Designing a minibinder against a trigger factor C-terminal domain-containing protein

The target was a bacterial trigger factor C-terminal domain-containing protein, possibly just one domain of it. Its site brought together helices and a loop, with methionines, leucines and a tyrosine alongside acidic and basic side chains.

The target sequence was: MNDNNLTIPAEVQTFLEGMLQDAGMNLADDDMKTEMVKELYLRLDAYITSVVATALPQKHLDEFIKMNEEKRSREEVEQFLQDNMPHSKEVFAKAFSDFRSLYLGNVKKARDGAN

The starting binder, 90 residues long, was: MFLSIRFLKKILKRLKKKFKDDDDDDLEELEKIVEKFMELAEEKEKALKNNDLPKAKKIYKKLQKILSKIDDPKPYDKFVKEVLIFLLAF

Predicted starting complex, target first:
């Protein structure tokens, strides 16, 4: 899930584009918007990985780390987490929401200090 | 890794392409500002890796001050400021 050539799932693309819009980033350049979405996706992926590493029962953590080192497909990792991480849907939903809130807060902080 | 140097280089390349008909002196000054931002952002990342939070905080404030200098009403100033804010928020 950390390959720069990785296709972003449509629902995640929509989520990240919404974050840019809510951050007030009115970019008239579609190519730059695409690159910013890719950068957000890489950050989201890293954030979710850290959340999962905390939420996953200890007995499954070594396998998760191994799957990431082997660069297993997004679908394989998601199935593993659905099978082995309690409340996986709620963990993911909270992680997406928290990532959004953190980033939007950071944008506000950066803007306020730049004036 | 976090610096996204490839991303910033793409921004500079697209900035030159998007505003190639503008005054080269103004664009050159903006490029110098972006380059200084990149240098400080790299220093901030190194400070974070070394757990030197006071140093990282000082650099963050320097980055914000650089952004405040991009307050010219020109269209490409606004574009660059938004991209740099995007990166600073990480």
């Amino acid at each position: 899930m950390n390959d720069n050539n990785l296709t972003i799932p449509a629902e995640v693309q929509t989520f990240l584009e919404g974050m840019l819009q809510d951050a007030g980033m009115n970019l008239a350049d579609d190519d730059m918007k695409t690159e910013m979405v890719k950068e957000l996706y890489l950050r989201l992926d890293a954030y979710i990985t850290s959340v999962v590493a905390t939420a996953l029962p200890q007995k499954h953590l070594d396998e998760f780390i191994k799957m990431n080192e082997e660069k297993r497909s997004r679908e394989e990792v998601e199935q593993f987490l659905q099978d082995n991480m309690p409340h996986s849907k709620e963990v993911f939903a909270k992680a997406f929401s928290d990532f959004r809130s953190l980033y939007l807060g950071n944008v506000k902080k950066a803007r306020d200090g730049a004036n | 890794m976090f610096l996204s140097i490839r991303f910033l280089k793409k921004i500079l390349k697209r900035l030159k392409k998007k505003f190639k008909d503008d005054d080269d002196d103004d664009l050159e000054e903006l490029e110098k500002i972006v380059e200084k931002f990149m240098e400080l952002a790299e220093e901030k990342e190194k400070a974070l890796k070394n757990n030197d939070l006071p140093k990282a905080k000082k650099i963050y404030k320097k980055l914000q001050k650089i952004l405040s200098k991009i307050d010219d009403p020109k269209p490409y100033d606004k574009f660059v400021k938004e991209v740099l804010i995007f990166l600073l928020a990480f």

All structures and effects on binding were computed, and none was tested by experiment. Each round made substitutions in the parent sequence, meaning the best design up to that point. Residues belong to the binder unless marked as the target's.

1. The opening round made I11S+K81R+F90E. In helix 1, I11 lay against target M32; in helix 4, K81 grazed target A114; and the terminal F90 rested on target L40, R43 and Y103. The predicted effect was neutral. R81 formed a hydrogen bond to target N115, while S11 and E90 made only glancing contact. New contacts may have offset the lost hydrophobic packing, and the parent sequence stayed.

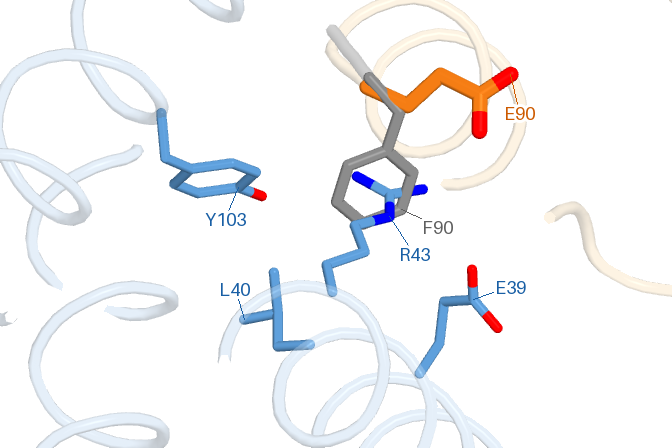
F90E is shown near target E39, L40, R43 and Y103, with the old side chain gray, the new one orange and target residues blue. Throughout, dashed lines are the polar contacts of just the one model drawn; the description keeps to bonds found in a majority of the models.

2. E82Q removed a helix 4 charge that had formed a salt bridge with target R111. The design ranked about level with the parent sequence and was set aside. Q82 lay against target M25 and hydrogen-bonded to the backbone of target N26, apparently trading one interaction for others of similar worth.

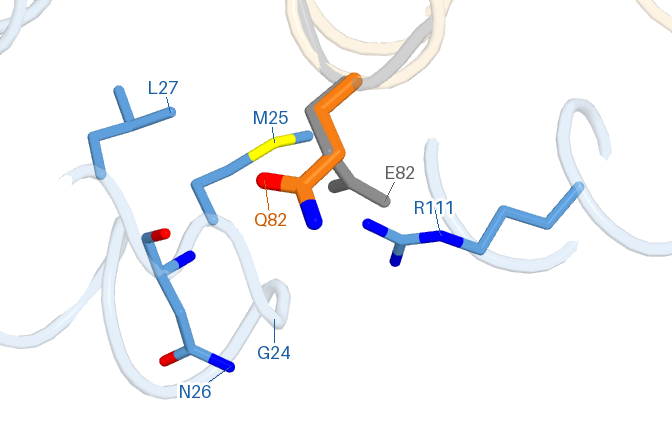
E82Q is shown with target M25, N26 and R111.

3. L67I changed a helix 3 leucine that rested on target A114. The result was a better predicted binder and became the parent sequence. I67 touched the same alanine, so the contacts did not explain the gain, though the branched isoleucine may have fitted that small side chain more closely.

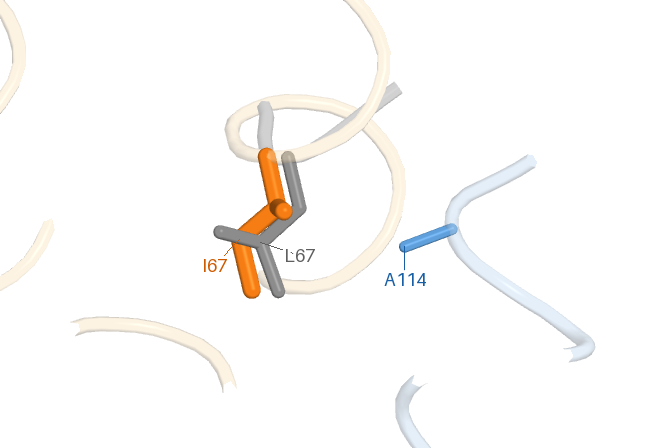
L67I is shown beside target A114.

4. Next came S4A+F79A+L88Y. S4, in the opening loop, brushed target E39 and R43. In helix 4, F79 covered target L27 and M32, and L88 met target A110. The predicted loss was large. A79 had no lasting contact, whereas A4 and Y88 kept their predecessors' partners. Removing the ring from a hydrophobic patch was the likeliest cause, although it was not tested alone.

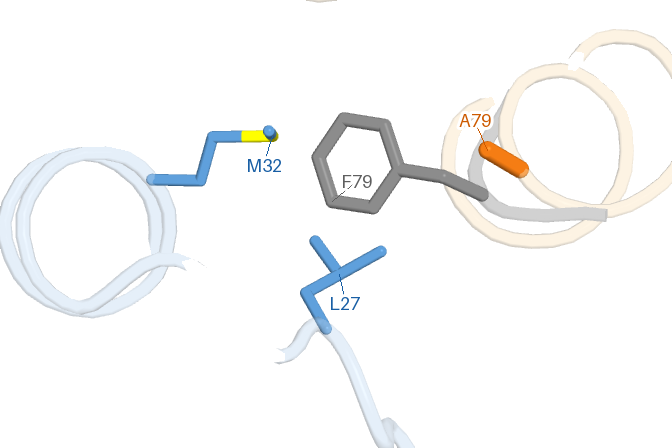
F79A is shown with target L27 and M32.

5. K10E+F79W+A89L reversed the charge of K10, the helix 1 partner of target E35, and enlarged two helix 4 residues. F79 had lain on target L27 and M32, and A89 against target Y103, N106 and V107. This design ranked far lower, and the binder could not be placed reliably on the target. Charge repulsion and crowding were both plausible, but there were no dependable contacts to distinguish them.

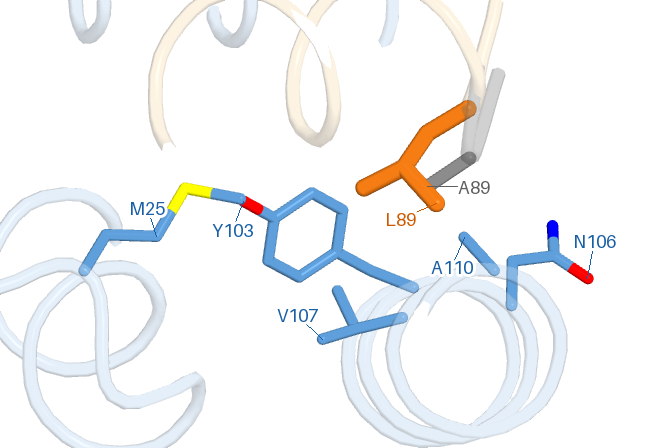
A89L is shown among target Y103, N106, V107 and A110.

6. In Q64E+F79Y+E82Q, the outgoing Q64 of helix 3 had touched target G113 and hydrogen-bonded to the backbone of target K109 and A110. F79 had covered target L27 and M32, and E82 had met target M25 and R111. The combination was computed to be favorable and was carried forward. E64 kept only target G113, Y79 added target N26 and A28, and Q82 bonded to the backbone of target N26. Broader contact with that loop may have helped, although E82Q alone had made no difference earlier.

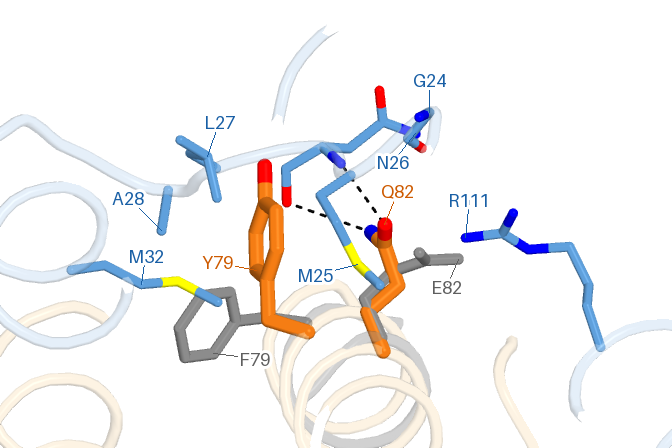
E82Q and F79Y are shown with target M25, N26, L27, A28, M32 and R111.

7. F7I+L53V+L63M+F90L followed. F7, in helix 1, lay on target E35, M36 and E39, and F90 on target L40, R43 and Y103, while the two helix 3 leucines made no stable contact. The predicted effect was positive, and all four substitutions entered the parent sequence. I7 added target M32, and L90 bonded to target R43 through its own backbone. Nearby, R6 and K10 gained salt bridges to target E35 and D31, respectively. A smaller residue at position 7 perhaps let helix 1 settle against these acids, but no substitution could be credited individually.

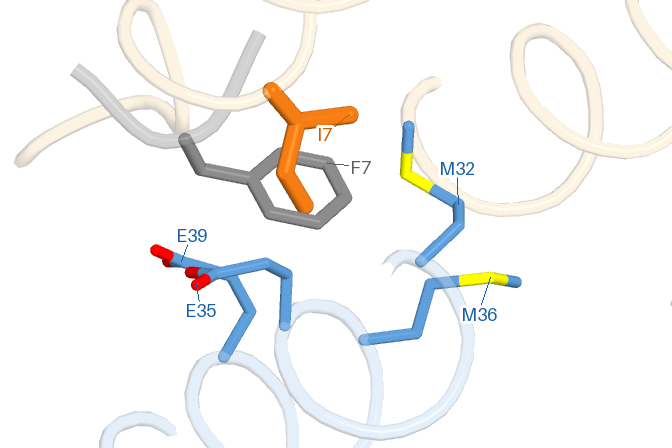
F7I is shown against target M32, E35, M36 and E39.

8. This round made R14Y+I67V+Y79F+F86Y. R14 of helix 1 paired with target D29 and D31, I67 touched target A114, and Y79 hydrogen-bonded to target D29. F86 of helix 4 sat among target L20, M25, M36, E39, L40 and Y103. The variant was a poorer predicted binder. Y14 bonded to target D29 without the salt bridges, and F79 lost its hydrogen bond. Y86 bonded to the backbone of target M36 but lost target E39 and Y103. Both the missing charge and a hydroxyl in a largely nonpolar pocket could have contributed.

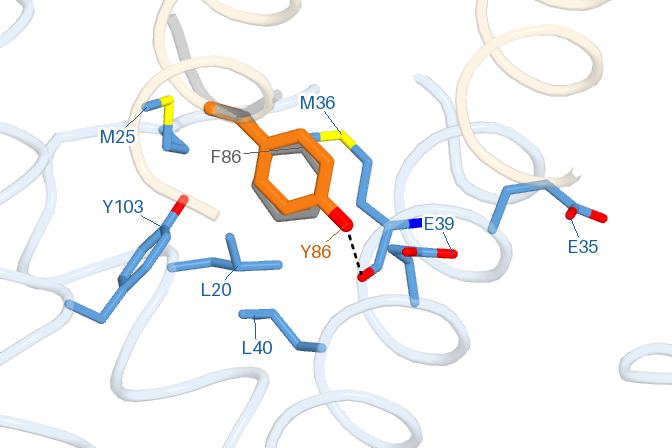
F86Y is shown among target L20, M25, M36, L40 and Y103.

9. R6K+I7N+E64A replaced an arginine paired with target E35 and E39, an isoleucine lying on target M32, E35, M36 and E39, and a glutamate against target G113. There was no clear predicted gain or loss, so the parent sequence remained. K6 disengaged, N7 hydrogen-bonded to target E35, and A64 scarcely reached the target. The binder shifted, bringing L8 and I11 onto target M32, which may have compensated.

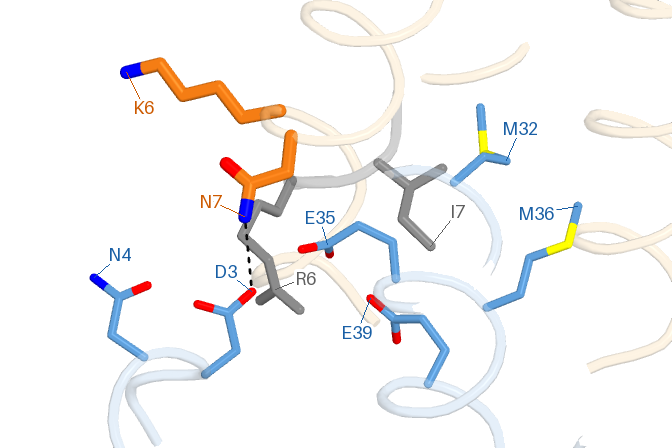
I7N and R6K are shown with target M32, E35, M36 and E39.

10. Then came K10L+I11D+Y60F. K10 formed salt bridges with target D31 and E35, I11 grazed target M32, and Y60 of helix 3 skimmed target N106, K109 and A110. The predicted effect was strongly negative. L10 only brushed target M32, and D11 and F60 held no contact. Removing a positive charge while adding a negative one beside an acidic surface was a likely explanation.

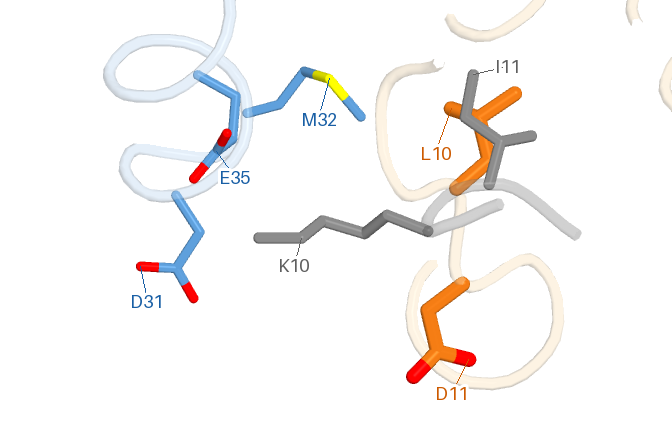
K10L and I11D are shown with target D31, M32 and E35.

11. K18L altered a helix 1 lysine with no persistent target contact. The ranking hardly moved, and the substitution was not kept. L18 also stayed clear of the target, which probably explained the indifference.

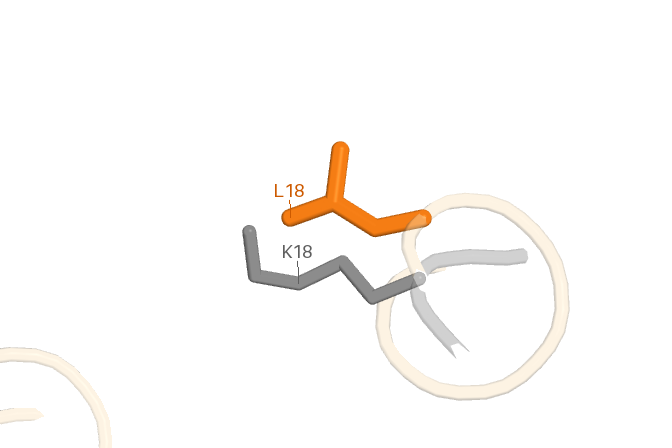
K18L is shown with no target residue near enough to draw.

12. S4T+E64I+S68N+A89H changed four interface residues. S4 hydrogen-bonded to target E39, E64 and S68 of helix 3 met target G113 and A114, and A89 nestled against target Y103, N106 and V107. The set was computed to be highly unfavorable, and no reliable bound arrangement emerged. As in round 5, a bulkier residue at position 89 was a suspect among several.

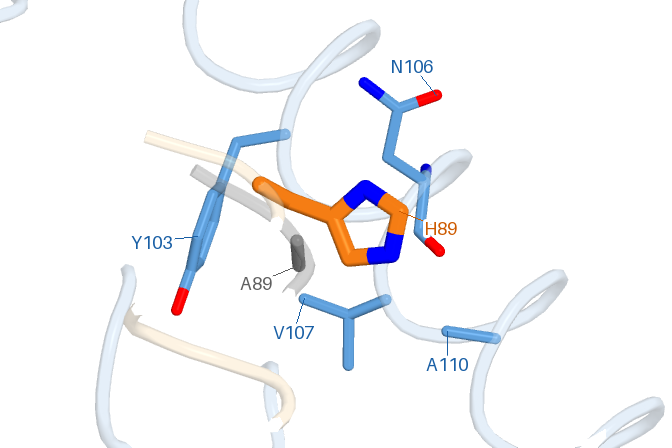
A89H is shown with target Y103, N106, V107 and A110.

13. A89N changed only that alanine, which touched target Y103, N106 and V107 and hydrogen-bonded through its backbone to target N106. A large predicted loss followed, again without a dependable placement of the binder. Here a single substitution was sufficient. The space probably could not accommodate a larger, polar side chain.

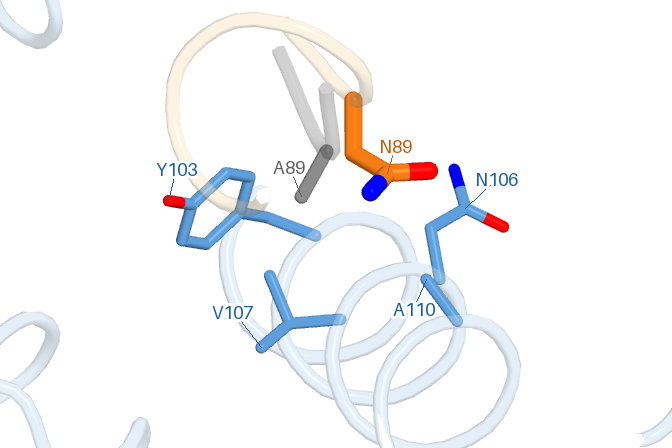
A89N is shown with target Y103, N106, V107 and A110.

14. I11A shortened a side chain that only grazed target M32. The design ranked lower. A11 still grazed that methionine, but I7 lost its contact with target M36. I11 may have supported its neighbor in this parent sequence. Any such role seemed to depend on context, since the round 1 combination containing I11S had been neutral.

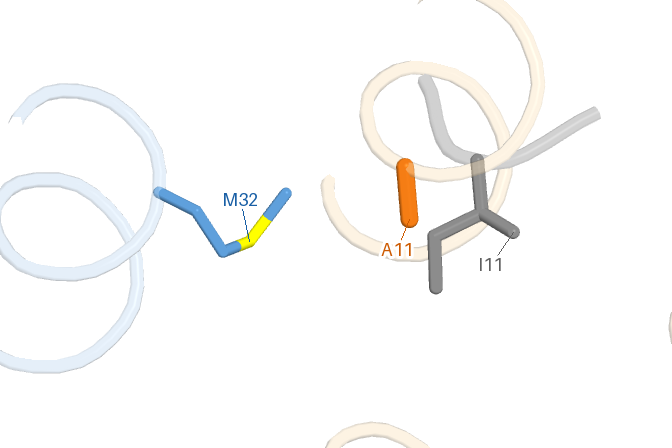
I11A is shown beside target M32.

15. In I67N+V83I+A89V+L90V, I67 had rested on target A114, and V83 of helix 4 had brushed target L27 and M32. A89 had met target Y103, N106 and V107, and the L90 backbone had bonded to target R43. This was a much poorer predicted binder. I83 and V90 gained packing, but V89 lost the backbone hydrogen bond to target N106, and helix 3 lost its hold on target G113 and A114. Extra bulk at 89, polarity at 67, or both may have displaced that side of the binder.

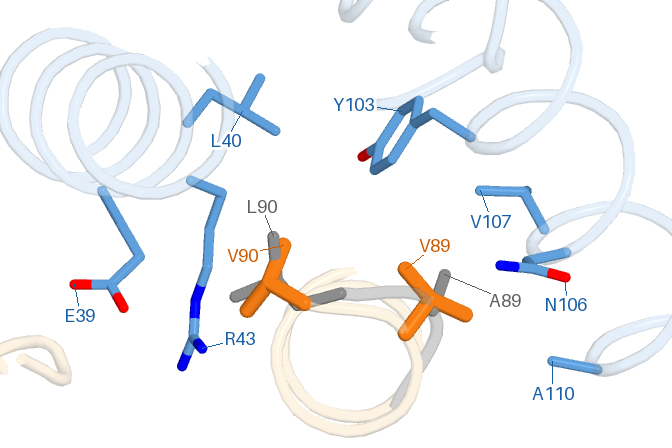
A89V and L90V are shown with target E39, R43, Y103, N106 and V107.

16. M1E+R14K+Y79F involved the first residue, which touched target R43, the arginine paired with target D29 and D31, and the tyrosine bonded to target D29. The computed effect was negligible, and the parent sequence was retained. E1 lost contact, but K14 preserved both salt bridges and F79 preserved the ring's packing. Charge at 14 and a ring at 79 seemed to matter more than the exact residues.

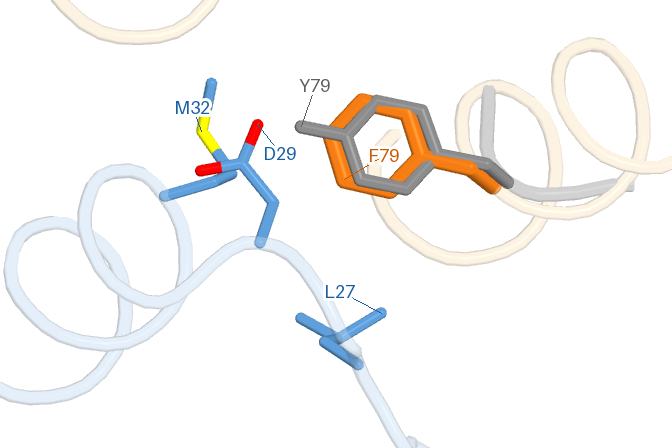
Y79F is shown with target L27, D29 and M32.

17. K9E reversed the charge of a helix 1 lysine that had no regular partner on the target. The design ranked about the same and was not adopted. E9 made no lasting contact either, suggesting that charge on this helix mattered mainly where it faced the target.

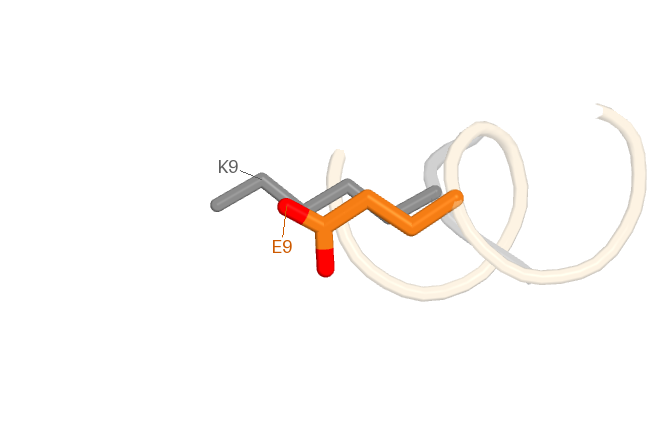
K9E is shown with no target residue in drawing range.

The best design came from round 7 and carried F7I+L53V+L63M+Q64E+L67I+F79Y+E82Q+F90L. It was a far better predicted binder than the start, with a confidently modeled interface.

Its sequence was: MFLSIRILKKILKRLKKKFKDDDDDDLEELEKIVEKFMELAEEKEKALKNNDVPKAKKIYKKMEKIISKIDDPKPYDKYVKQVLIFLLAL

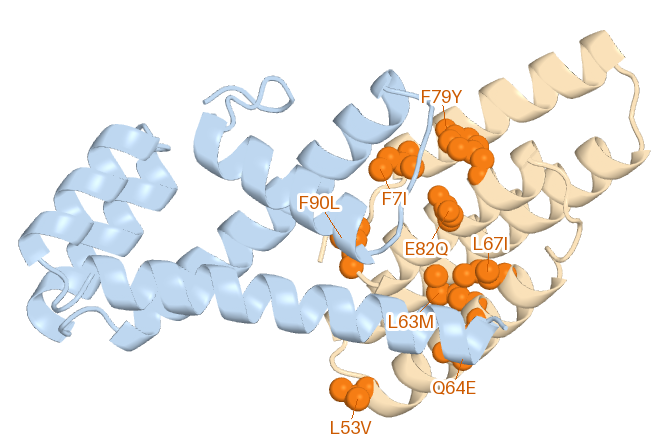
The final complex is shown with the target pale blue, the binder pale orange and side chains that differ from the start as orange spheres.

The predictions favored an interface centered on helix 4. F86 filled the pocket around target L20, M25, M36 and L40, and a small alanine at 89 fitted against target Y103, N106 and V107. Tyrosine or phenylalanine at 79 covered target L27 and M32, with Q82 bonding to the adjacent loop backbone. On helix 3, isoleucine was preferred to leucine at 67, opposite target A114. On helix 1, the favored pattern was positive charge at 10 and 14 facing target D29, D31 and E35, with isoleucine rather than alanine at 11. Positions 9 and 18 tolerated the changes tried.

The clearest thing to avoid was a larger residue at 89, since every design with one showed a large predicted loss, though only asparagine was tested alone. With less certainty, because the substitutions came in groups, the predictions also disfavored removing the ring at 79, adding polarity at 67 or 86, and stripping positive charge from the face that met the target's acidic patch.